The surface this nanobody covers is a patch of holo-[acyl-carrier-protein] synthase from an unclassified Mycolicibacterium, made of a short helix, the strands beside it and a loop near the end of the chain. Every structure and binding effect described here comes from computation, not experiment.

The target sequence is: MTELVPPPGYRIRTGCDIVAVAEVEQSIARFGDRYLRRVFTPGELSYSDGPDRAARLAARFAAKEAVIKAFAEPSAAFGFFDVEVETVGSVPRLVFRGTAARLAAEQGWVSSSVSLTHAPCHAAAMVAASCVESPRSTNG

The starting nanobody is: QVQLVESGGALVQPGGSLRLSCAASGFTLRSVLTRWYRQAPGKEREWVAGMLAGGTGTSYEDSVKGRFTISRDDARNTVYLQMNSLKPEDTAVYYCNVAMPRNYWGQGTQVTVSS

The two are predicted to dock like this:
């Protein structure tokens, strides 16, 4: 294979983001539970509880931003809960609501994958999605 | 062999309810993006609702939000469209759609909402 090419009829969308852990720490220090409940779902808060909580939350924030970048739709407005990182058996996966669910359906997202990582000062996420063409945009 | 079979279309009065079914064979519905479309006489086919693979989200066209619900029964490999508070404007042939990556369509089921 001389280039990375998806199977015929599929398109790949990607996004990534890096978040400074200190920014999450500062938001928690300044706004407390108000910040946490505004930005993160109960599942994200529960999973991130314990050691390295700010770094794990920073990774979830980075995943939300990475998904937004993968949509590449600058006119769309997203809520923080439009993208949730759900962990099933130690494997993260994406759940979509609101605008994110609508765009994923419109853009033909048939699968997506997320990878999260963190270090003491930064956290990062990478998102990839396999997409098919919309019948309306391609006439079939 | 990929097949989609819609059923449940009927003539109903305004305000009524219907549930459409789309039975799939030859693949697992949970693994794909599933959509409902509709086409009224003389109009272009329009998207109505979508269900993302793996139960990762649902979405609806603005005019049906709060009235229509898409759902899936994994054991029966069937996707549903529950339509409540039906209006004459909902009159159309309803199609289910999957793409893998070619689009597959059912034959459609007629919904008529008549005063």
């Amino acid at each position: 294979m001389t280039e990375l090419v998806p199977p015929p009829g599929y398109r790949i969308r990607t996004g990534c983001d890096i978040v400074a852990v200190a920014e999450v720490e500062q938001s928690i220090a300044r706004f407390g539970d108000r910040y946490l409940r505004r930005v993160f779902t109960p599942g994200e808060l529960s999973y991130s509880d314990g050691p390295d909580r700010a770094a794990r939350l920073a990774a979830r924030f980075a995943a939300k931003e990475a998904v937004i970048k993968a949509f590449a739709e600058p006119s769309a407005a997203f809520g923080f809960f439009d993208v949730e990182v759900e962990t099933v058996g130690s494997v993260p996966r994406l759940v979509f609501r609101g605008t994110a669910a609508r765009l994923a359906a419109e853009q033909g997202w048939v699968s997506s994958s997320v990878s999260l990582t963190h270090a003491p000062c930064h956290a990062a996420a990478m998102v990839a999605a396999s997409c098919v063409e919309s019948p309306r945009s391609t006439n079939g | 062999q990929v097949q989609l079979v819609e059923s449940g279309g009927a003539l109903v009065q305004p305000g009524g309810s219907l549930r459409l079914s789309c039975a799939a064979s030859g693949f697992t519905l949970r693994s794909v993006l599933t959509r409902w479309y509709r086409q009224a006489p003389g109009k272009e086919r329009e998207w109505v609702a979508g269900m993302l693979a793996g139960g990762t989200g649902t979405s609806y066209e603005d005019s049906v939000k709060g009235r229509f619900t898409i759902s899936r029964d994994d054991a029966r490999n069937t996707v549903y469209l529950q339509m409540n508070s039906l209006k004459p404007e909902d009159t159309a042939v309803y199609y289910c759609n999957v793409a893998m990556p070619r689009n597959y369509w059912g034959q459609g089921t007629q919904v008529t909402v008549s005063s």

Numbering runs sequentially along each chain, with no antibody scheme. At the start, the binder's CDR1 and CDR2 loops cover the target helix around Ala105, and CDR2 also reaches the strand holding Arg93 and Phe96. CDR3 lies against the target's Tyr10 and Val132, and joins the framework around its Pro135. Each mutant is made from, and compared with, the best design so far, called the reference.

What does Asn97Lys do at the base of CDR3? The modelled interaction gets much weaker. The binder's Asn97 only grazes the target's Pro135, and with lysine no reliable complex emerges. A long, charged side chain may be hard to accommodate beside that nonpolar ring.

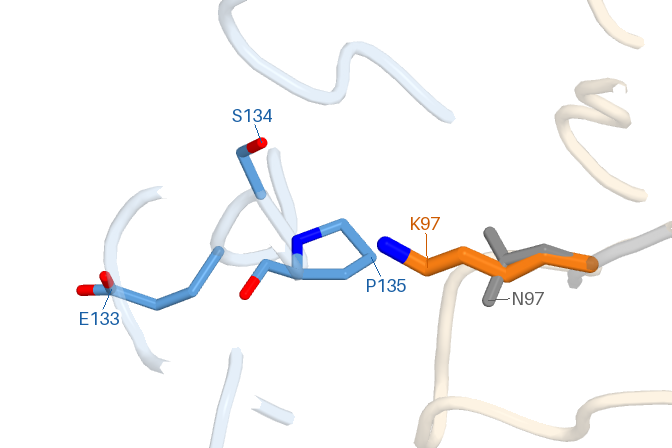
Asn97Lys overlaid on the reference pose near target Glu133, Ser134 and Pro135, with the old side chain gray, the new one orange and target residues blue. Dashes in these pictures mark polar contacts in a single prediction; the text counts only contacts that most of the models share.

How does Ala99Phe/Met100Asp fare further along CDR3? Predicted affinity decreases sharply. In the reference, Ala99 rests on the target's Val132 and Met100 brushes its Tyr10, whereas the mutant has no dependable binding position. The added bulk, the added charge or both could be responsible.

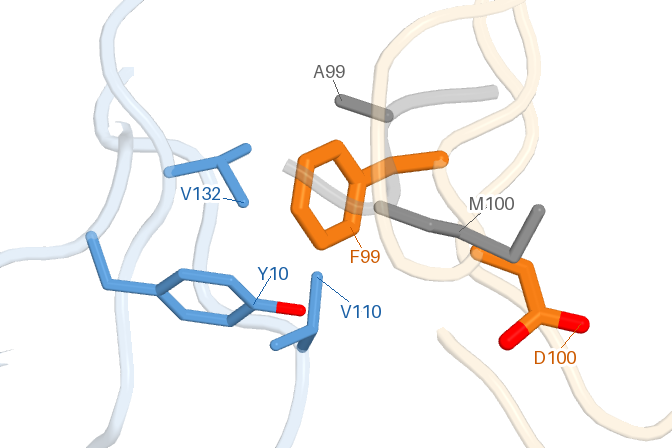
Ala99Phe/Met100Asp with target Tyr10, Val110 and Val132.

What happens with Ser59Asp in CDR2? It is predicted to be very damaging. Ser59 lies against the target's Ala101 and Arg102, so an acid might seem a natural partner for the arginine, yet the model cannot place this mutant with confidence. Perhaps a carboxylate so close to the helix loses too much water, or is repelled by the target's Glu106.

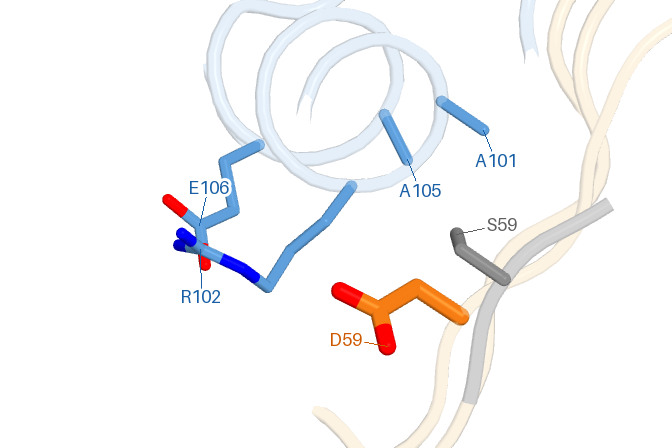
Ser59Asp with target Ala101, Arg102, Ala105 and Glu106.

And Thr56Ser/Pro101Arg, which alters CDR2 and CDR3 together? This mutant is predicted to bind far more tightly and becomes the reference. Ser56 keeps threonine's backbone-to-backbone hydrogen bond with the target's Phe96 and now also nestles against that residue. Pro101 lay against the target's Gly9, Tyr10 and Val132, while Arg101 only skims Tyr10 and Val132, but the binder's Asn103 gains a hydrogen bond to the backbone of the target's Glu133. Losing proline's rigid ring may let CDR3 settle differently, though neither substitution can be credited alone.

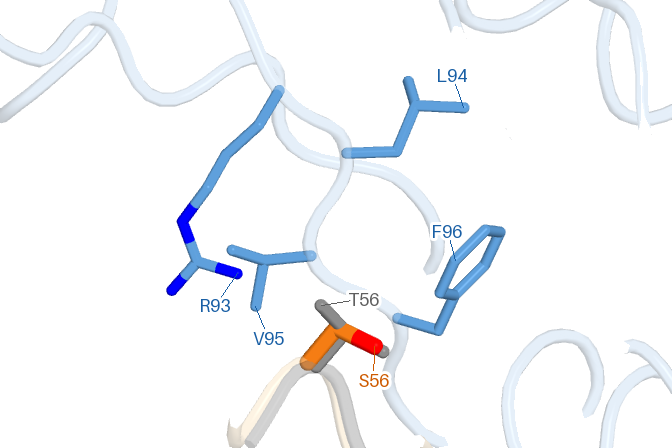
Thr56Ser beside target Arg93, Leu94, Val95 and Phe96.

What comes of pairing substitutions in CDR1 and CDR2 as Leu33Phe/Ser59Asp? They are predicted to weaken binding greatly. Leu33 sits on the target's Ala105, Gly108 and Val110, and Ser59 now hydrogen-bonds to the backbone of its Ala101. The mutant yields no trustworthy complex. Since Asp59 was already harmful alone, little can be concluded about Phe33.

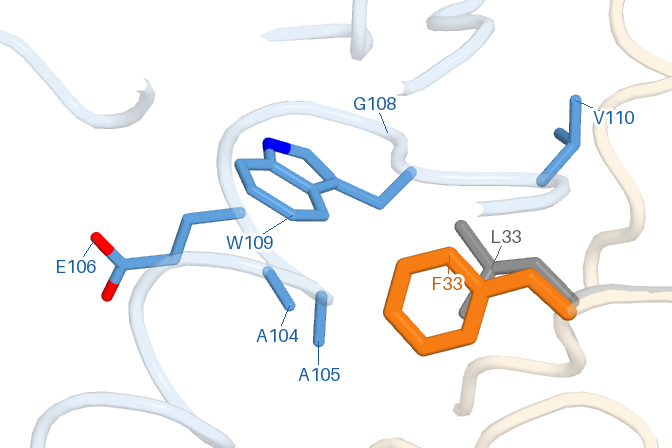
Leu33Phe overlaid on the reference pose near target Ala105, Gly108 and Val110.

How does CDR2 respond to Ala53Pro? The mutant is predicted to bind much more weakly. Ala53 lightly touches the target's Val110, but Pro53 turns up on another part of the target, against Phe80 and with a backbone hydrogen bond to Arg38. These contacts suggest a displaced binder rather than a better local fit.

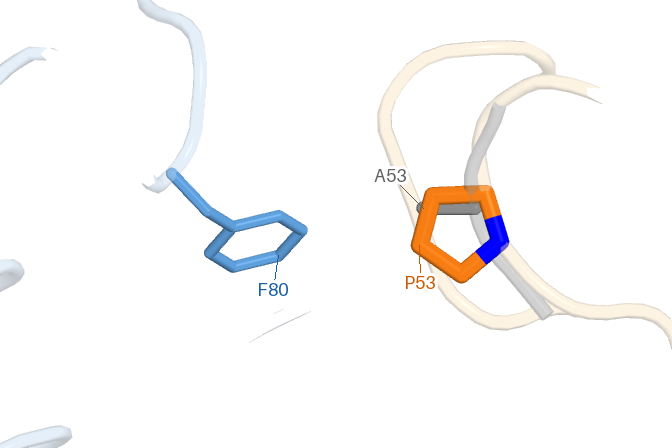
Ala53Pro near target Phe80, with the earlier binder overlaid on the mutant's pose.

What about its neighbor, Gly54Asn? Predicted affinity increases, and Asn54 is carried forward into the reference. Glycine and asparagine both make a backbone hydrogen bond to the target's Arg93, so the contacts do not explain the gain. One possibility is that asparagine, which adapts well to tight turns, keeps the loop's shape while making it less floppy.

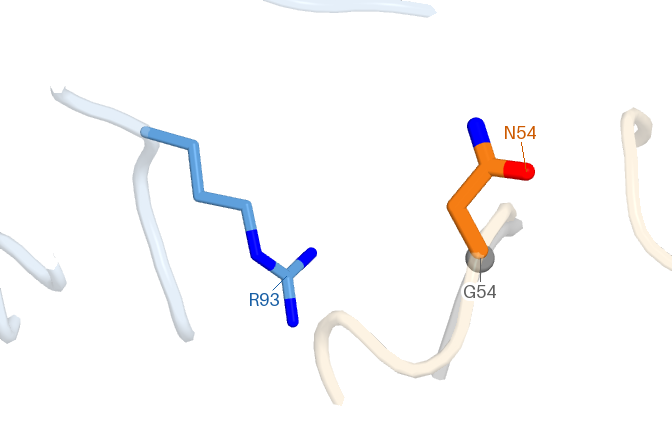
Gly54Asn beside target Arg93.

Where does Ser31Pro/Arg101Tyr lead? The modelled interaction becomes far weaker, with no convincing placement of the binder. Both original residues are peripheral: Ser31 in CDR1 grazes the target's Val110, and Arg101 its Pro7, Tyr10 and Val132. Such light contacts explain little, although proline could distort CDR1 or tyrosine could sit poorly in CDR3.

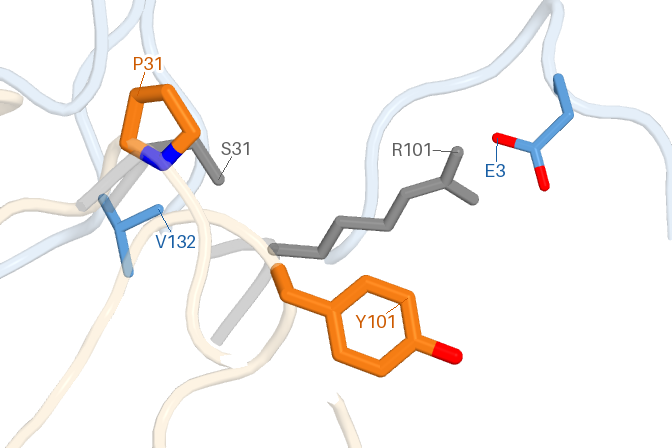
Ser31Pro/Arg101Tyr overlaid on the reference pose, with target Glu3 and Val132.

What if one side chain shrinks and another grows, as in Leu33Ser/Met100Trp? The pair is predicted to be severely damaging, and no reliable complex forms in the model. Serine would remove Leu33's nonpolar cover from the target's Ala105, Gly108 and Val110. Tryptophan puts a large, rigid ring where flexible Met100 skims the target's Tyr10, Val110 and Val132. Either could account for the loss.

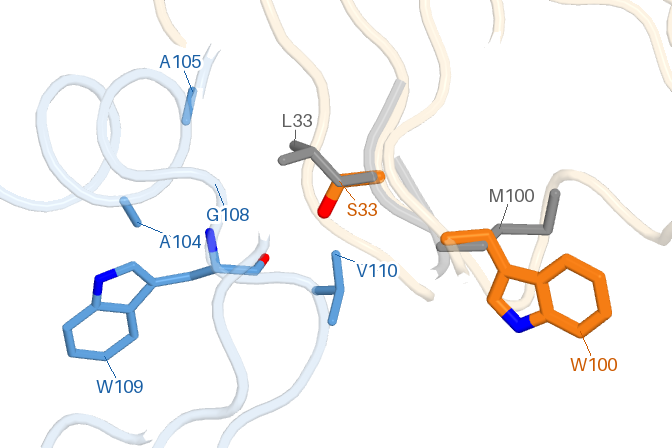
Leu33Ser/Met100Trp overlaid on the reference pose near target Ala105, Gly108 and Val110.

How do two larger side chains, Ser56Trp/Ala99Leu, affect the complex? Predicted affinity falls steeply. The reference has Ser56 bonded to the backbone of the target's Phe96 and Ala99 against its Val132, while the mutant's position is left uncertain. Both sites may be short of room, but their effects cannot be separated.

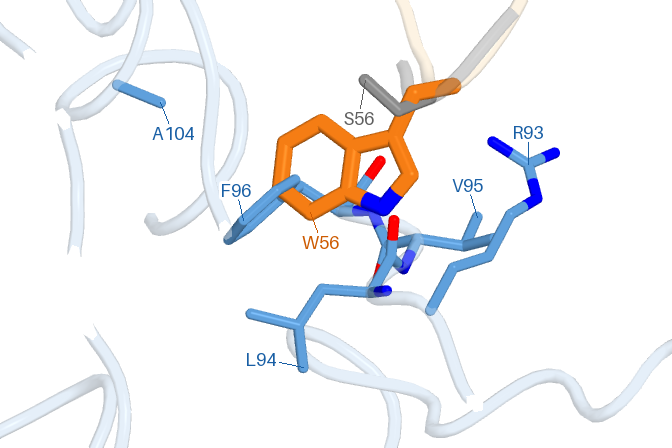
Ser56Trp overlaid on the reference pose beside target Arg93, Val95, Phe96 and Ala104.

What of the chemically conservative Ser56Thr/Met100Leu? It is predicted to weaken binding greatly. Thr56 has no stable contact with the target, so the bond to Phe96 is gone, and Leu100 brushes the target's Val110 and Val132 but no longer Tyr10. The binder's Asn54 loses its bond to Arg93, and its Tyr37 and Asn103 leave Pro135. New contacts from the binder's Leu52 to Ala101 and Trp105 to Ser134 do not appear to compensate. Thr56 did bond to Phe96 in the starting design, so threonine alone need not be the cause.

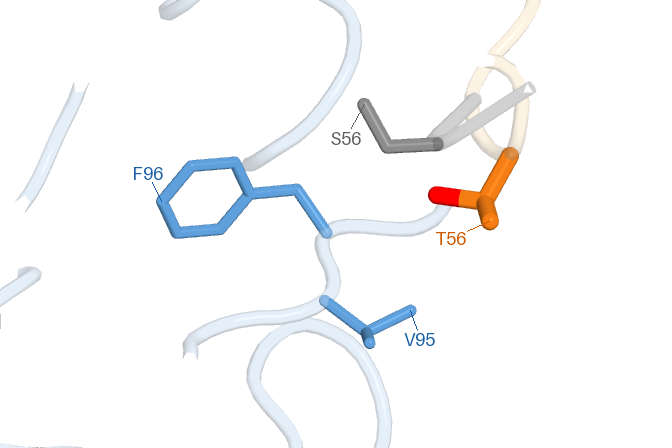
Ser56Thr near target Val95 and Phe96, with the earlier binder overlaid on the mutant's pose.

What does Ala53Pro do now that Asn54 is next to it? This time it is predicted to be tolerated, with essentially no change, and the reference keeps alanine. Pro53 rests on the target's Val110, which alanine only grazed, and the binder's Leu52 gains contact with the target's Ala101. The contrast with the Gly54 background suggests that proline's effect depends on the neighboring residue.

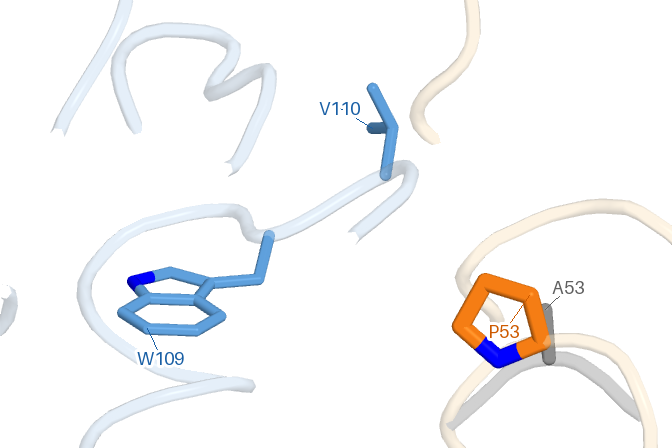
Ala53Pro beside target Trp109 and Val110.

How does Thr34Ile in CDR1 turn out? The mutant is predicted to bind more weakly. Neither side chain makes lasting contact with the target, so the effect is probably indirect. The hydrogen bond to the target's Ser134 passes from the binder's Arg35 to its Tyr37, which stops resting on Pro135.

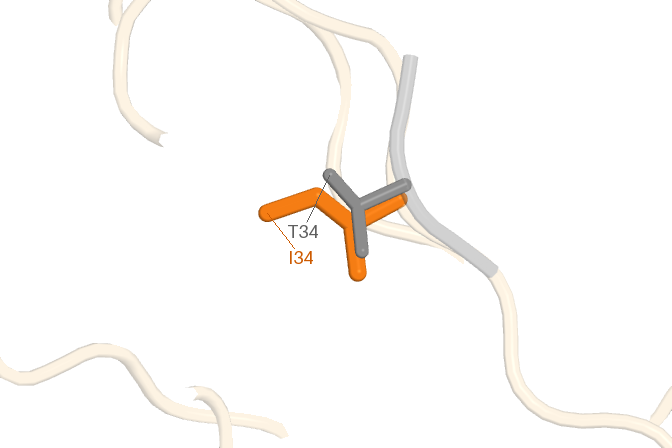
Thr34Ile, with no target residue close enough to be drawn.

What follows from introducing isoleucines through Gly50Ile/Met100Ile? The modelled interaction gets much weaker. Ile50 in CDR2 presses on the target's Ala105, which glycine hardly reached, and Ile100 trades methionine's light contacts for a backbone hydrogen bond to the target's Tyr10. Meanwhile, the binder's Ser59 loses its bond to the target's Ala101. The extra bulk may push CDR2 away from the helix, a reminder that new contacts can cost existing ones.

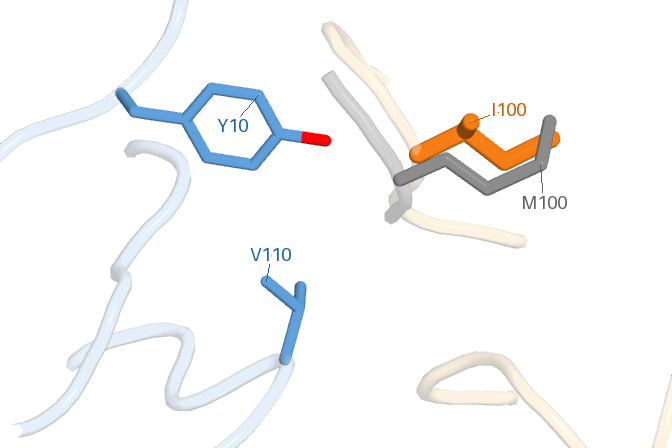
Met100Ile beside target Tyr10 and Val110.

And how does Ser56Ile/Met100Leu compare? Predicted affinity decreases greatly. Ile56 merely brushes the target's Val95, without serine's backbone bond to Phe96. Leu100 makes a backbone hydrogen bond to the target's Tyr10, but this evidently does not rescue the design, and the loss cannot be assigned to either substitution alone.

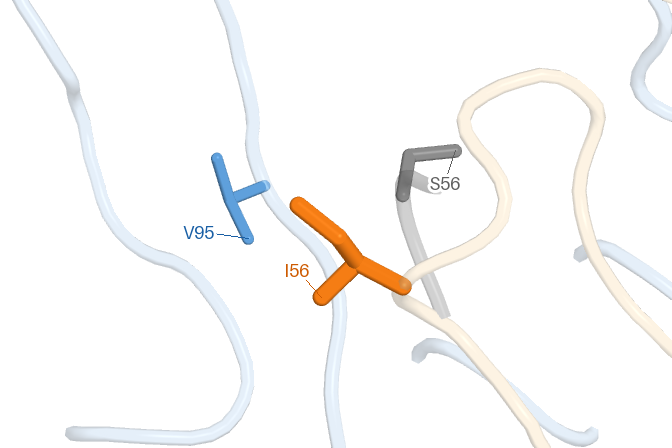
Ser56Ile near target Val95, with the earlier binder overlaid on the mutant's pose.

The best design overall is Gly54Asn/Thr56Ser/Pro101Arg. It has a confidently modelled interface and is predicted to bind far more tightly than the starting nanobody.

Its sequence is: QVQLVESGGALVQPGGSLRLSCAASGFTLRSVLTRWYRQAPGKEREWVAGMLANGSGTSYEDSVKGRFTISRDDARNTVYLQMNSLKPEDTAVYYCNVAMRRNYWGQGTQVTVSS

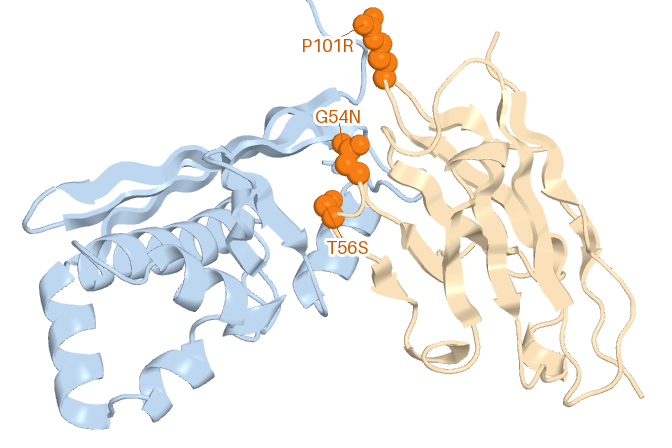
The whole final complex, with the target pale blue, the binder pale orange and side chains that differ from the start as orange spheres.

For this target, the predictions favor a close fit with modest side chains and intact backbone hydrogen bonds. Along the target's strand, they favor Asn54 bonded through its backbone to Arg93 and a small Ser56 paired with Phe96. Over the helix and its adjoining residues, the binder's Leu33 and Leu52 supply nonpolar cover, Arg35 bonds to the backbone of Ala105, and a small, neutral Ser59 bonds to that of Ala101, with Trp47 against Arg102. Toward the target's tail, the binder's Ala99 rests on Val132, its Tyr37, Asn103 and Trp105 surround Pro135, and its Asn103 and Arg35 bond to Glu133 and Ser134, respectively. Arg101 is favored in the binder together with Ser56, despite little direct contact.

The predictions argue against Asp59, Lys97 and Ile34 in the binder, and against Pro53 when glycine follows it. They also suggest keeping Met100 and Leu33 and avoiding bulk at positions 50, 56 and 99, though that evidence comes only from paired substitutions.